# Recognition of a Parvibaculum PAS domain protein by a helical minibinder

Target, from a PAS domain-containing protein of Parvibaculum sp.: MEPTDELIVEAKATKAQLVDLSELSDPVTQYMLRYWMDKKGDRRMPSPDDMNFADFARHSSRITLIGVEHDPQRFTVRLAGEEVIASLGFNPRGRDVLSFNEKLPGLGTLLQGFYAWLLSERRPAAVKGTQDMLDKSYKSYEAVYLPLSNDGERVDRFMDVTVTYLKTLNHRRQSAALRPIGPSVEN

Starting binder: MMTLDEFLKRLQALIDADAPLSSVFRFLADFIRDNSGFTPDDKSHLRFFRQIIADLARERRKRAQ

Predicted complex (target, then binder):
């Protein structure tokens, strides 16, 4: 057994954790990752203009489009699907992510740091996590974060795809070790 | 009467052609007026595309400054 590997996963899993892209299990996140890979071709990242919304309209409720500004660094929600809004509990469109602190203390600061990290990576990232509910059920979720660049160097947008599952108490008991951490827009 | 799939393809074509935004909004309004019986999913997709058009309008205004 490798205690360091399990400790790292558990330390990152109190709310959400980064996982390998191969751990994406939902057809929606898998489709959107393959779509992103197809559009980029040989480049590091596709451009925002490469994203043809008609190709993934059926997934629109699960999509958040983040606008990135540089110097100074700022992340703003440009588009948000209705399942994203429902999961957040407020409409994030037009807000910068730091302003989420006004709605959910600490969330904006956390998201700011997460998007700054994603910005430096310039490649897709995947997250799995859970969130407890008041009625002793819980949500589990899976997300993929897809960077887009006009010039191939600096990220201009993130296209985030989040899929959420509501689990019963029986599933919660089997999954009690998994709790949401950090980088998700869901709380 | 066009289907939602046909509408989305033609909307994308207008966007790709840099059509006047008044034409794009009119095309959306006409589709909504001419079609009834939208499912909740259809309505959700239409609201998302309205966000896309509004975002495009903001971008074009910034470029014109």
């Amino acid at each position: 057994m490798e205690p360091t590997d399990e400790l790292i996963v558990e330390a990152k899993a109190t709310k959400a954790q980064l996982v390998d892209l191969s751990e994406l299990s939902d057809p929606v996140t898998q489709y959107m990752l393959r779509y992103w890979m197809d559009k980029k071709g040989d480049r590091r990242m596709p451009s925002p203009d490469d994203m043809n919304f008609a190709d993934f309209a059926r997934h629109s409720s699960r999509i958040t489009l983040i606008g990135v500004e540089h110097d100074p660094q700022r992340f703003t929600v440009r588009l948000a699907g209705e399942e994203v809004i429902a999961s957040l509990g407020f409409n994030p469109r037009g807000r910068d992510v730091l302003s989420f602190n006004e709605k959910l203390p600490g969330l904006g600061t956390l998201l700011q740091g997460f998007y700054a990290w994603l910005l430096s990576e310039r490649r897709p990232a995947a997250v799995k996590g859970t969130q407890d509910m008041l009625d002793k059920s819980y949500k589990s979720y899976e997300a993929v974060y897809l960077p887009l660049s006009n010039d191939g160097e600096r990220v201009d947008r993130f296209m985030d795809v989040t899929v959420t599952y509501l689990k019963t108490l029986n599933h919660r008991r089997q999954s009690a070790a998994l709790r949401p951490i950090g980088p998700s827009v869901e709380n | 009467m066009m289907t939602l799939d046909e509408f989305l393809k033609r909307l994308q074509a207008l966007i790709d052609a840099d059509a006047p935004l008044s034409s794009v909004f009119r095309f959306l309004a006409d589709f909504i007026r001419d079609n009834s019986g939208f499912t909740p999913d259809d309505k959700s997709h239409l609201r998302f595309f309205r966000q896309i058009i509004a975002d495009l309008a903001r971008e074009r205004r910034k470029r014109a400054q």

The site centred on a hydrophobic patch around target Phe53 and Leu79, bordered by charged Asp49, Arg58, Arg78, Glu82 and Arg157. Binder helix 3 covered the patch, while helix 1 approached target Asn52 and Phe53.

All structures were modelled, and all effects on binding were predicted from them rather than measured. Each candidate was made from the template, the best design up to that point.

## Helix 3 and helix 1 around target Phe53

The first candidate combined H45I and I52Y. Binder His45 had touched target Ala57 and Arg58, hydrogen-bonding to the former's backbone, while Ile52 lay against target Phe53 and Leu79. The pair was predicted to be beneficial and entered the template. Ile45 met target Phe53 and Ala57, and Tyr52 added target Phe56 and a hydrogen bond to the Met51 backbone. Fuller coverage of the hydrophobic patch probably helped, though neither replacement was tested alone.

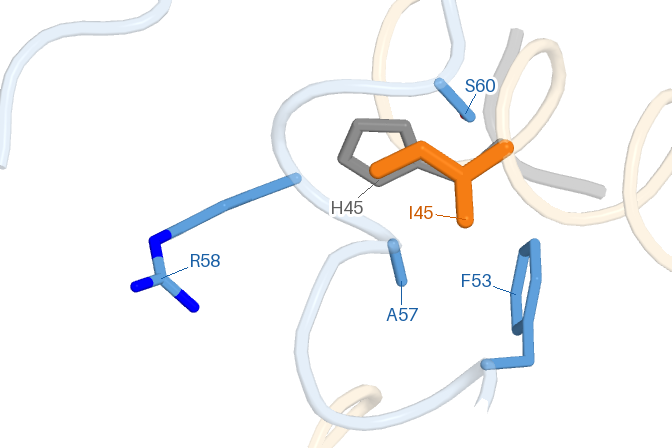
H45I beside target Phe53, Ala57 and Arg58, with the old side chain gray, the new one orange and target residues blue. Dashes in these pictures mark polar contacts in a single prediction; a bond that most other predictions lack is treated as absent in the text.

L8V and Q12E altered helix 1, where Leu8 touched target Phe53 and Ala54, and Gln12 met target Asn52 and the Phe53 backbone. This candidate was expected to bind more weakly than the template and was set aside. Val8 kept both partners, while Glu12 kept the backbone hydrogen bond but left Asn52. Valine's shorter reach or the added charge may have been responsible.

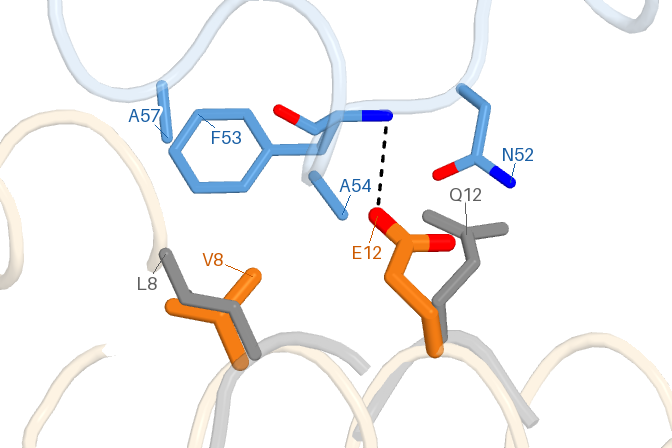
L8V and Q12E near target Asn52, Phe53 and Ala54.

## The C-terminal stretch of helix 3

I53L changed a residue with no steady target contact, and E59L removed a salt bridge to target Arg157. Predicted affinity increased, and both were carried forward. Leu59 rested on target Pro48 and Arg157, whereas binder Leu53 stayed outside the interface. Either the new packing or an effect within the binder could have accounted for the gain.

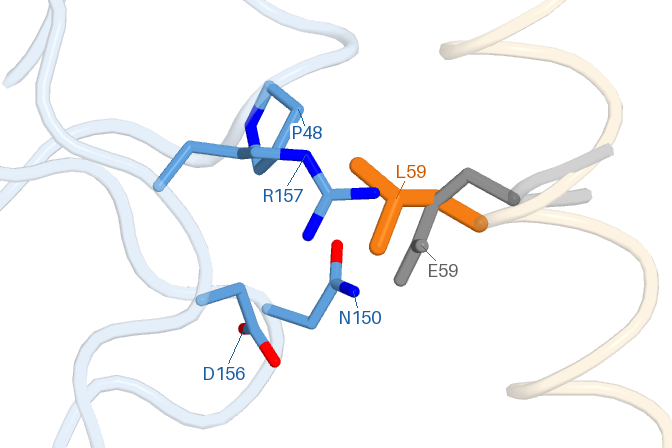
E59L beside target Pro48 and Arg157.

L56A shortened a side chain lying against target Pro48 and Asp49, and A57S changed one with no regular partner. The computed effect was detrimental, so the template stood. Neither new residue engaged the target, suggesting that the leucine's packing was missed, although serine may also have weakened the helix.

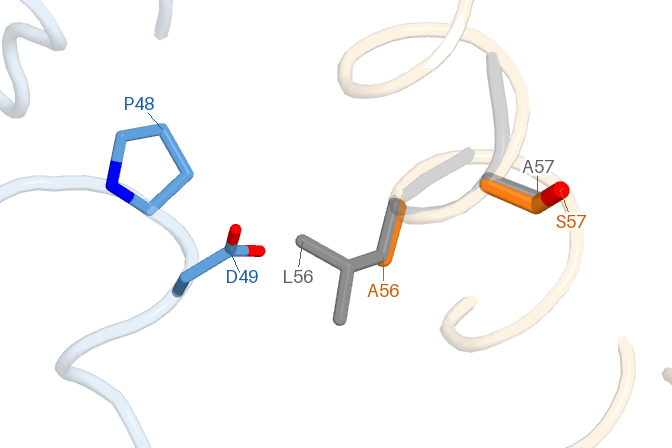
L56A and A57S with target Pro48 and Asp49.

## The side chains surrounding target Phe53

L8A alone trimmed the binder leucine that touched target Phe53 and Ala57. Modelled binding was far weaker, and leucine was retained. Ala8 reached only target Ala54, so a methyl group was apparently too small to cover the aromatic ring.

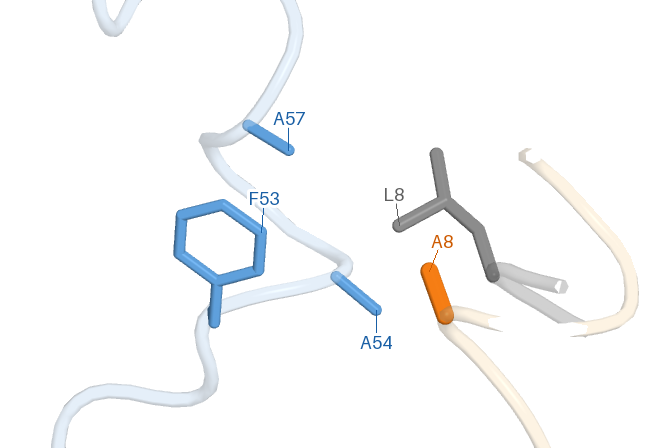
L8A near target Phe53, Ala54 and Ala57.

L4M was paired with F49A. Binder Leu4 had no lasting target contact, while Phe49 leaned on target Phe53. Predicted affinity rose, and both joined the template. Met4 grazed target Arg58, and Ala49 still touched Phe53, as binder Leu11 now did too. Removing a bulky ring may have let the helices settle around Phe53, but methionine's share could not be separated.

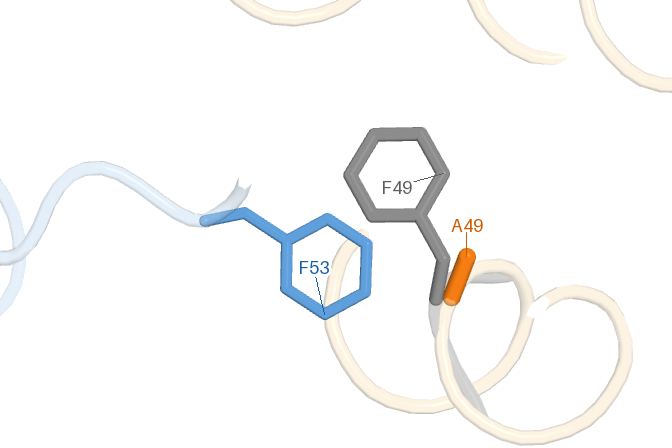
F49A beside target Phe53.

## The rim at target Arg58 and Glu82

D5L and R47A removed salt bridges to target Arg58 and Glu82, respectively. The prediction was unfavourable, and neither was kept. Both new residues lacked steady target contacts, which suggested that at least one of these charge pairs had contributed.

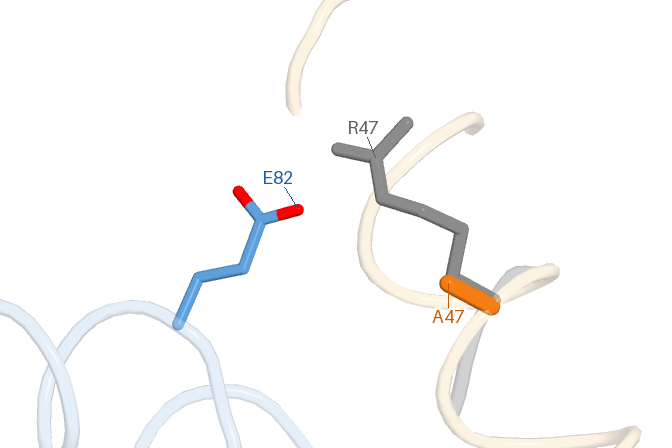
R47A opposite target Glu82.

I45R introduced a charge where isoleucine had rested on target Ala57 and Arg58. The candidate was predicted to bind less strongly and was dropped. Binder Arg45 touched only Arg58, and binder Leu8 also lost Ala57. Reduced nonpolar cover and the meeting of like charges were plausible causes.

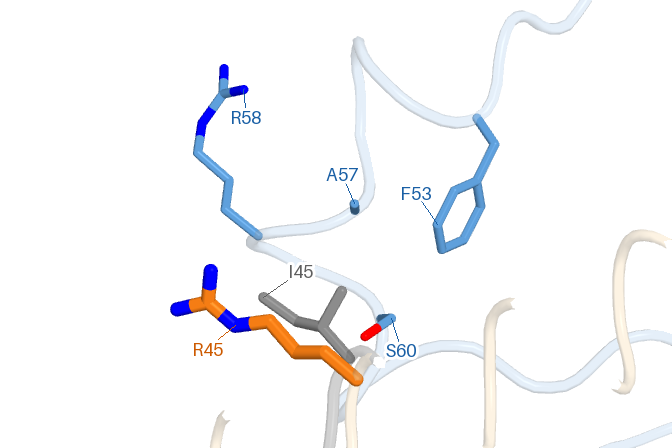
I45R near target Phe53, Ala57 and Arg58.

## Across the faces of helices 1 and 3

L8V returned, this time with Q12Y. Binder Leu8 now spanned target Phe53, Ala54 and Ala57, and Gln12 hydrogen-bonded to the backbones of the first two. Computed affinity fell sharply, leaving the template unchanged. Val8 lost steady contact, and Tyr12 merely touched Ala54. The ring presumably could not reproduce the amide's hydrogen bonds, compounding the shorter reach at position 8.

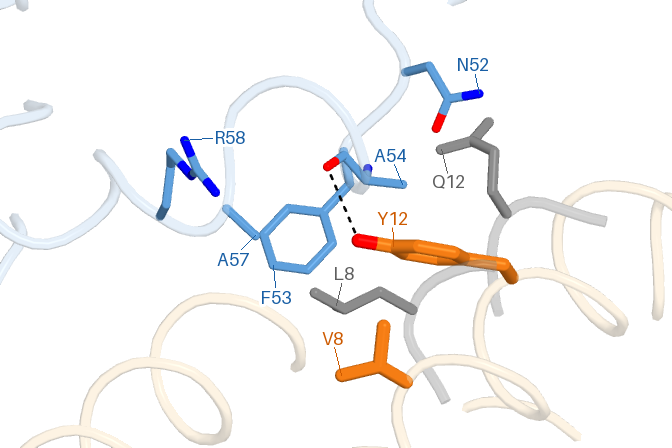
L8V and Q12Y alongside target Asn52, Phe53, Ala54 and Ala57.

L8H replaced the same leucine, while D55L removed an aspartate that touched target Leu65 and formed salt bridges with Arg78 and Arg157. The pair was predicted to be severely detrimental and was discarded. The binder could not be placed reliably, so new contacts offered no explanation. A polar ring on the hydrophobic patch and lost charge pairing were both possible causes.

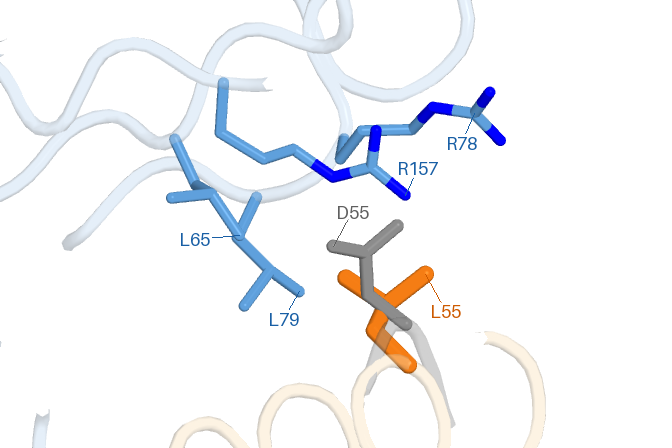
D55L with target Leu65, Arg78 and Arg157.

L11E and F48V altered two binder residues touching target Phe53, with Phe48 also reaching target Ser60, Ile63 and Leu79 through Gly81. Expected binding was far weaker, and the template was retained. The binder shifted: Glu11 had no steady partner, Val48 met target Gln112, and binder Leu8 left its patch. Added charge, lost bulk or both had probably disrupted the hydrophobic centre.

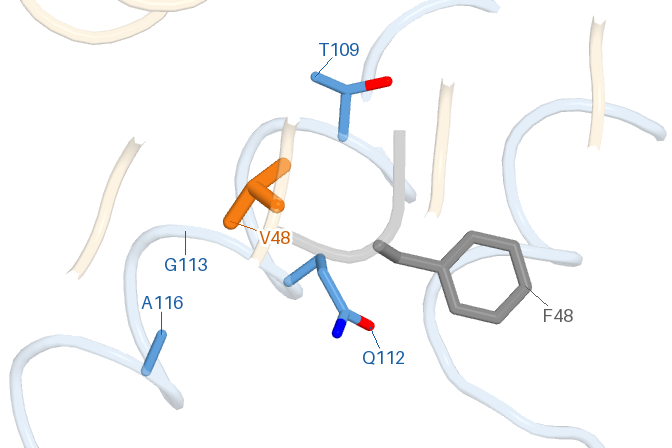
F48V near target Thr109, Gln112 and Ala116, with the old binder laid onto the new pose.

## Helix 3 along the target's strands

L59E restored glutamate where leucine had touched target Pro48 and Arg157. Predicted affinity increased, and this candidate became the template. Binder Glu59 formed salt bridges with target Arg78 and Arg157, apparently suiting that basic edge better. This hinted that the earlier gain from I53L with E59L had owed more to I53L, although the background had since changed.

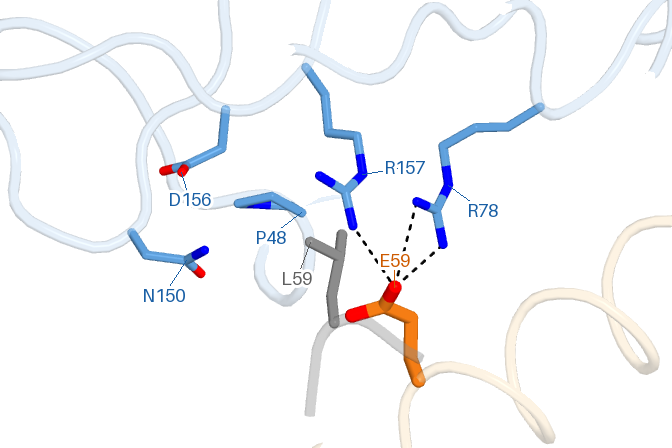
L59E near target Pro48, Arg78 and Arg157.

F48M replaced the central ring lying on target Phe53, Ser60 and Leu79 through Gly81, while R63Y removed a salt bridge to target Asp49. The computed effect was inconsequential, and neither was adopted. Met48 kept Phe53, Ser60 and Leu79, whereas Tyr63 found no steady partner. A long hydrophobic side chain seemed able to stand in for the ring.

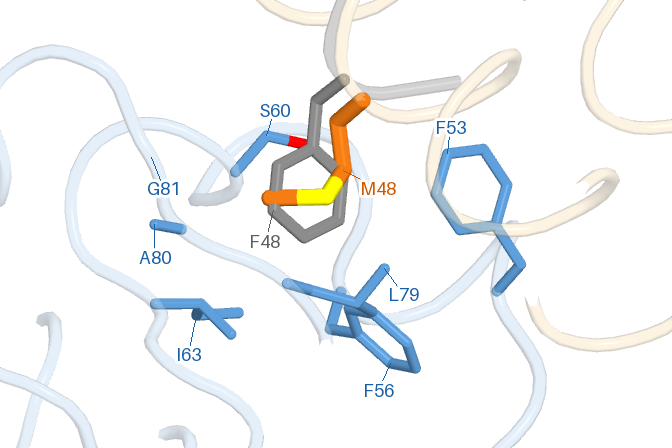
F48M among target Phe53, Ser60, Leu79 and Ala80.

E59K reversed the charge facing target Arg78 and Arg157, and R63M removed the partner of target Asp49. The candidate was predicted to bind about as strongly as the template, which stayed in place. Met63 made no steady contact, but Lys59 took over the bridge to Asp49, perhaps offsetting the lost pairings.

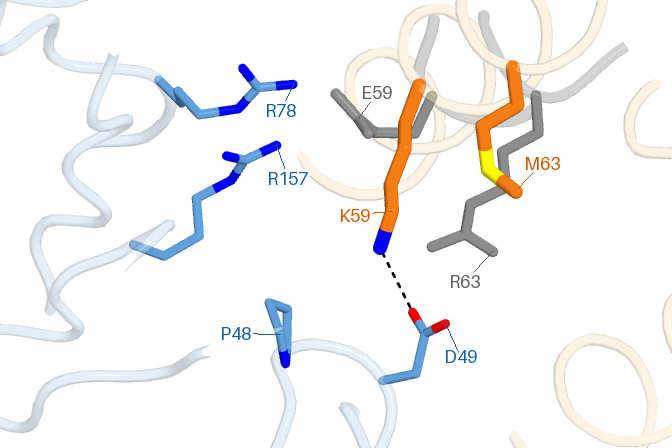
E59K and R63M with target Asp49, Arg78 and Arg157.

D55L and E59Y removed two binder carboxylates, both paired with target Arg78 and the latter also with Arg157. Modelled affinity decreased greatly, and the pair was rejected. No dependable binding geometry emerged, but leaving these arginines without acidic partners was a likely cause.

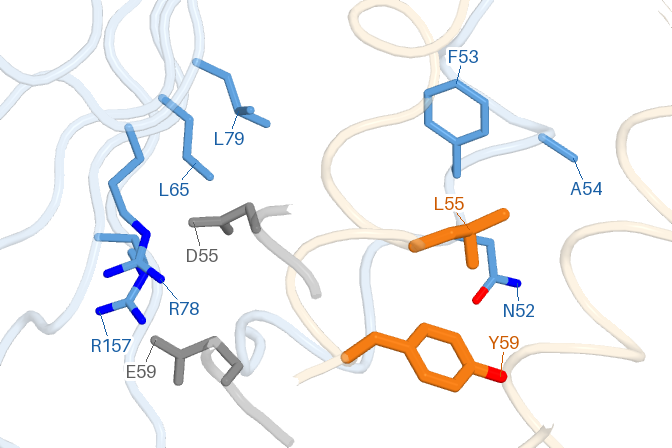
D55L and E59Y near target Leu65, Arg78 and Arg157, with the variant laid onto the earlier design's pose.

## The interface as a whole

The best design overall: MMTMDEFLKRLQALIDADAPLSSVFRFLADFIRDNSGFTPDDKSILRFARQYLADLARERRKRAQ

It carried L4M, H45I, F49A, I52Y and I53L, ranked far above the start in the predictions, and had a confidently modelled interface.

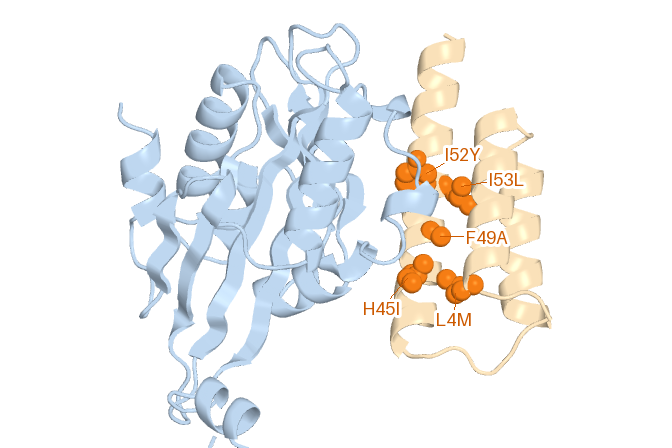
The final complex, with the target pale blue, the binder pale orange and side chains that differ from the start as orange spheres.

The predictions favoured a hydrophobic enclosure of target Phe53 and its neighbours: binder Leu8, Leu11, Ile45 and Tyr52, a large nonpolar residue at 48, and no need for more than alanine at 49. Around it, they favoured binder Gln12 for backbone hydrogen bonds, Asp5 and Arg47 opposite target Arg58 and Glu82, and binder Asp55 and Glu59 opposite target Arg78 and Arg157. Binder positions 59 and 63 tolerated some variation.

The clearest changes to avoid were shortening Leu8 and placing arginine at 45. Replacing Asp55 with leucine, or charging position 11 while shrinking 48, also accompanied large predicted losses, though that evidence came only from paired replacements.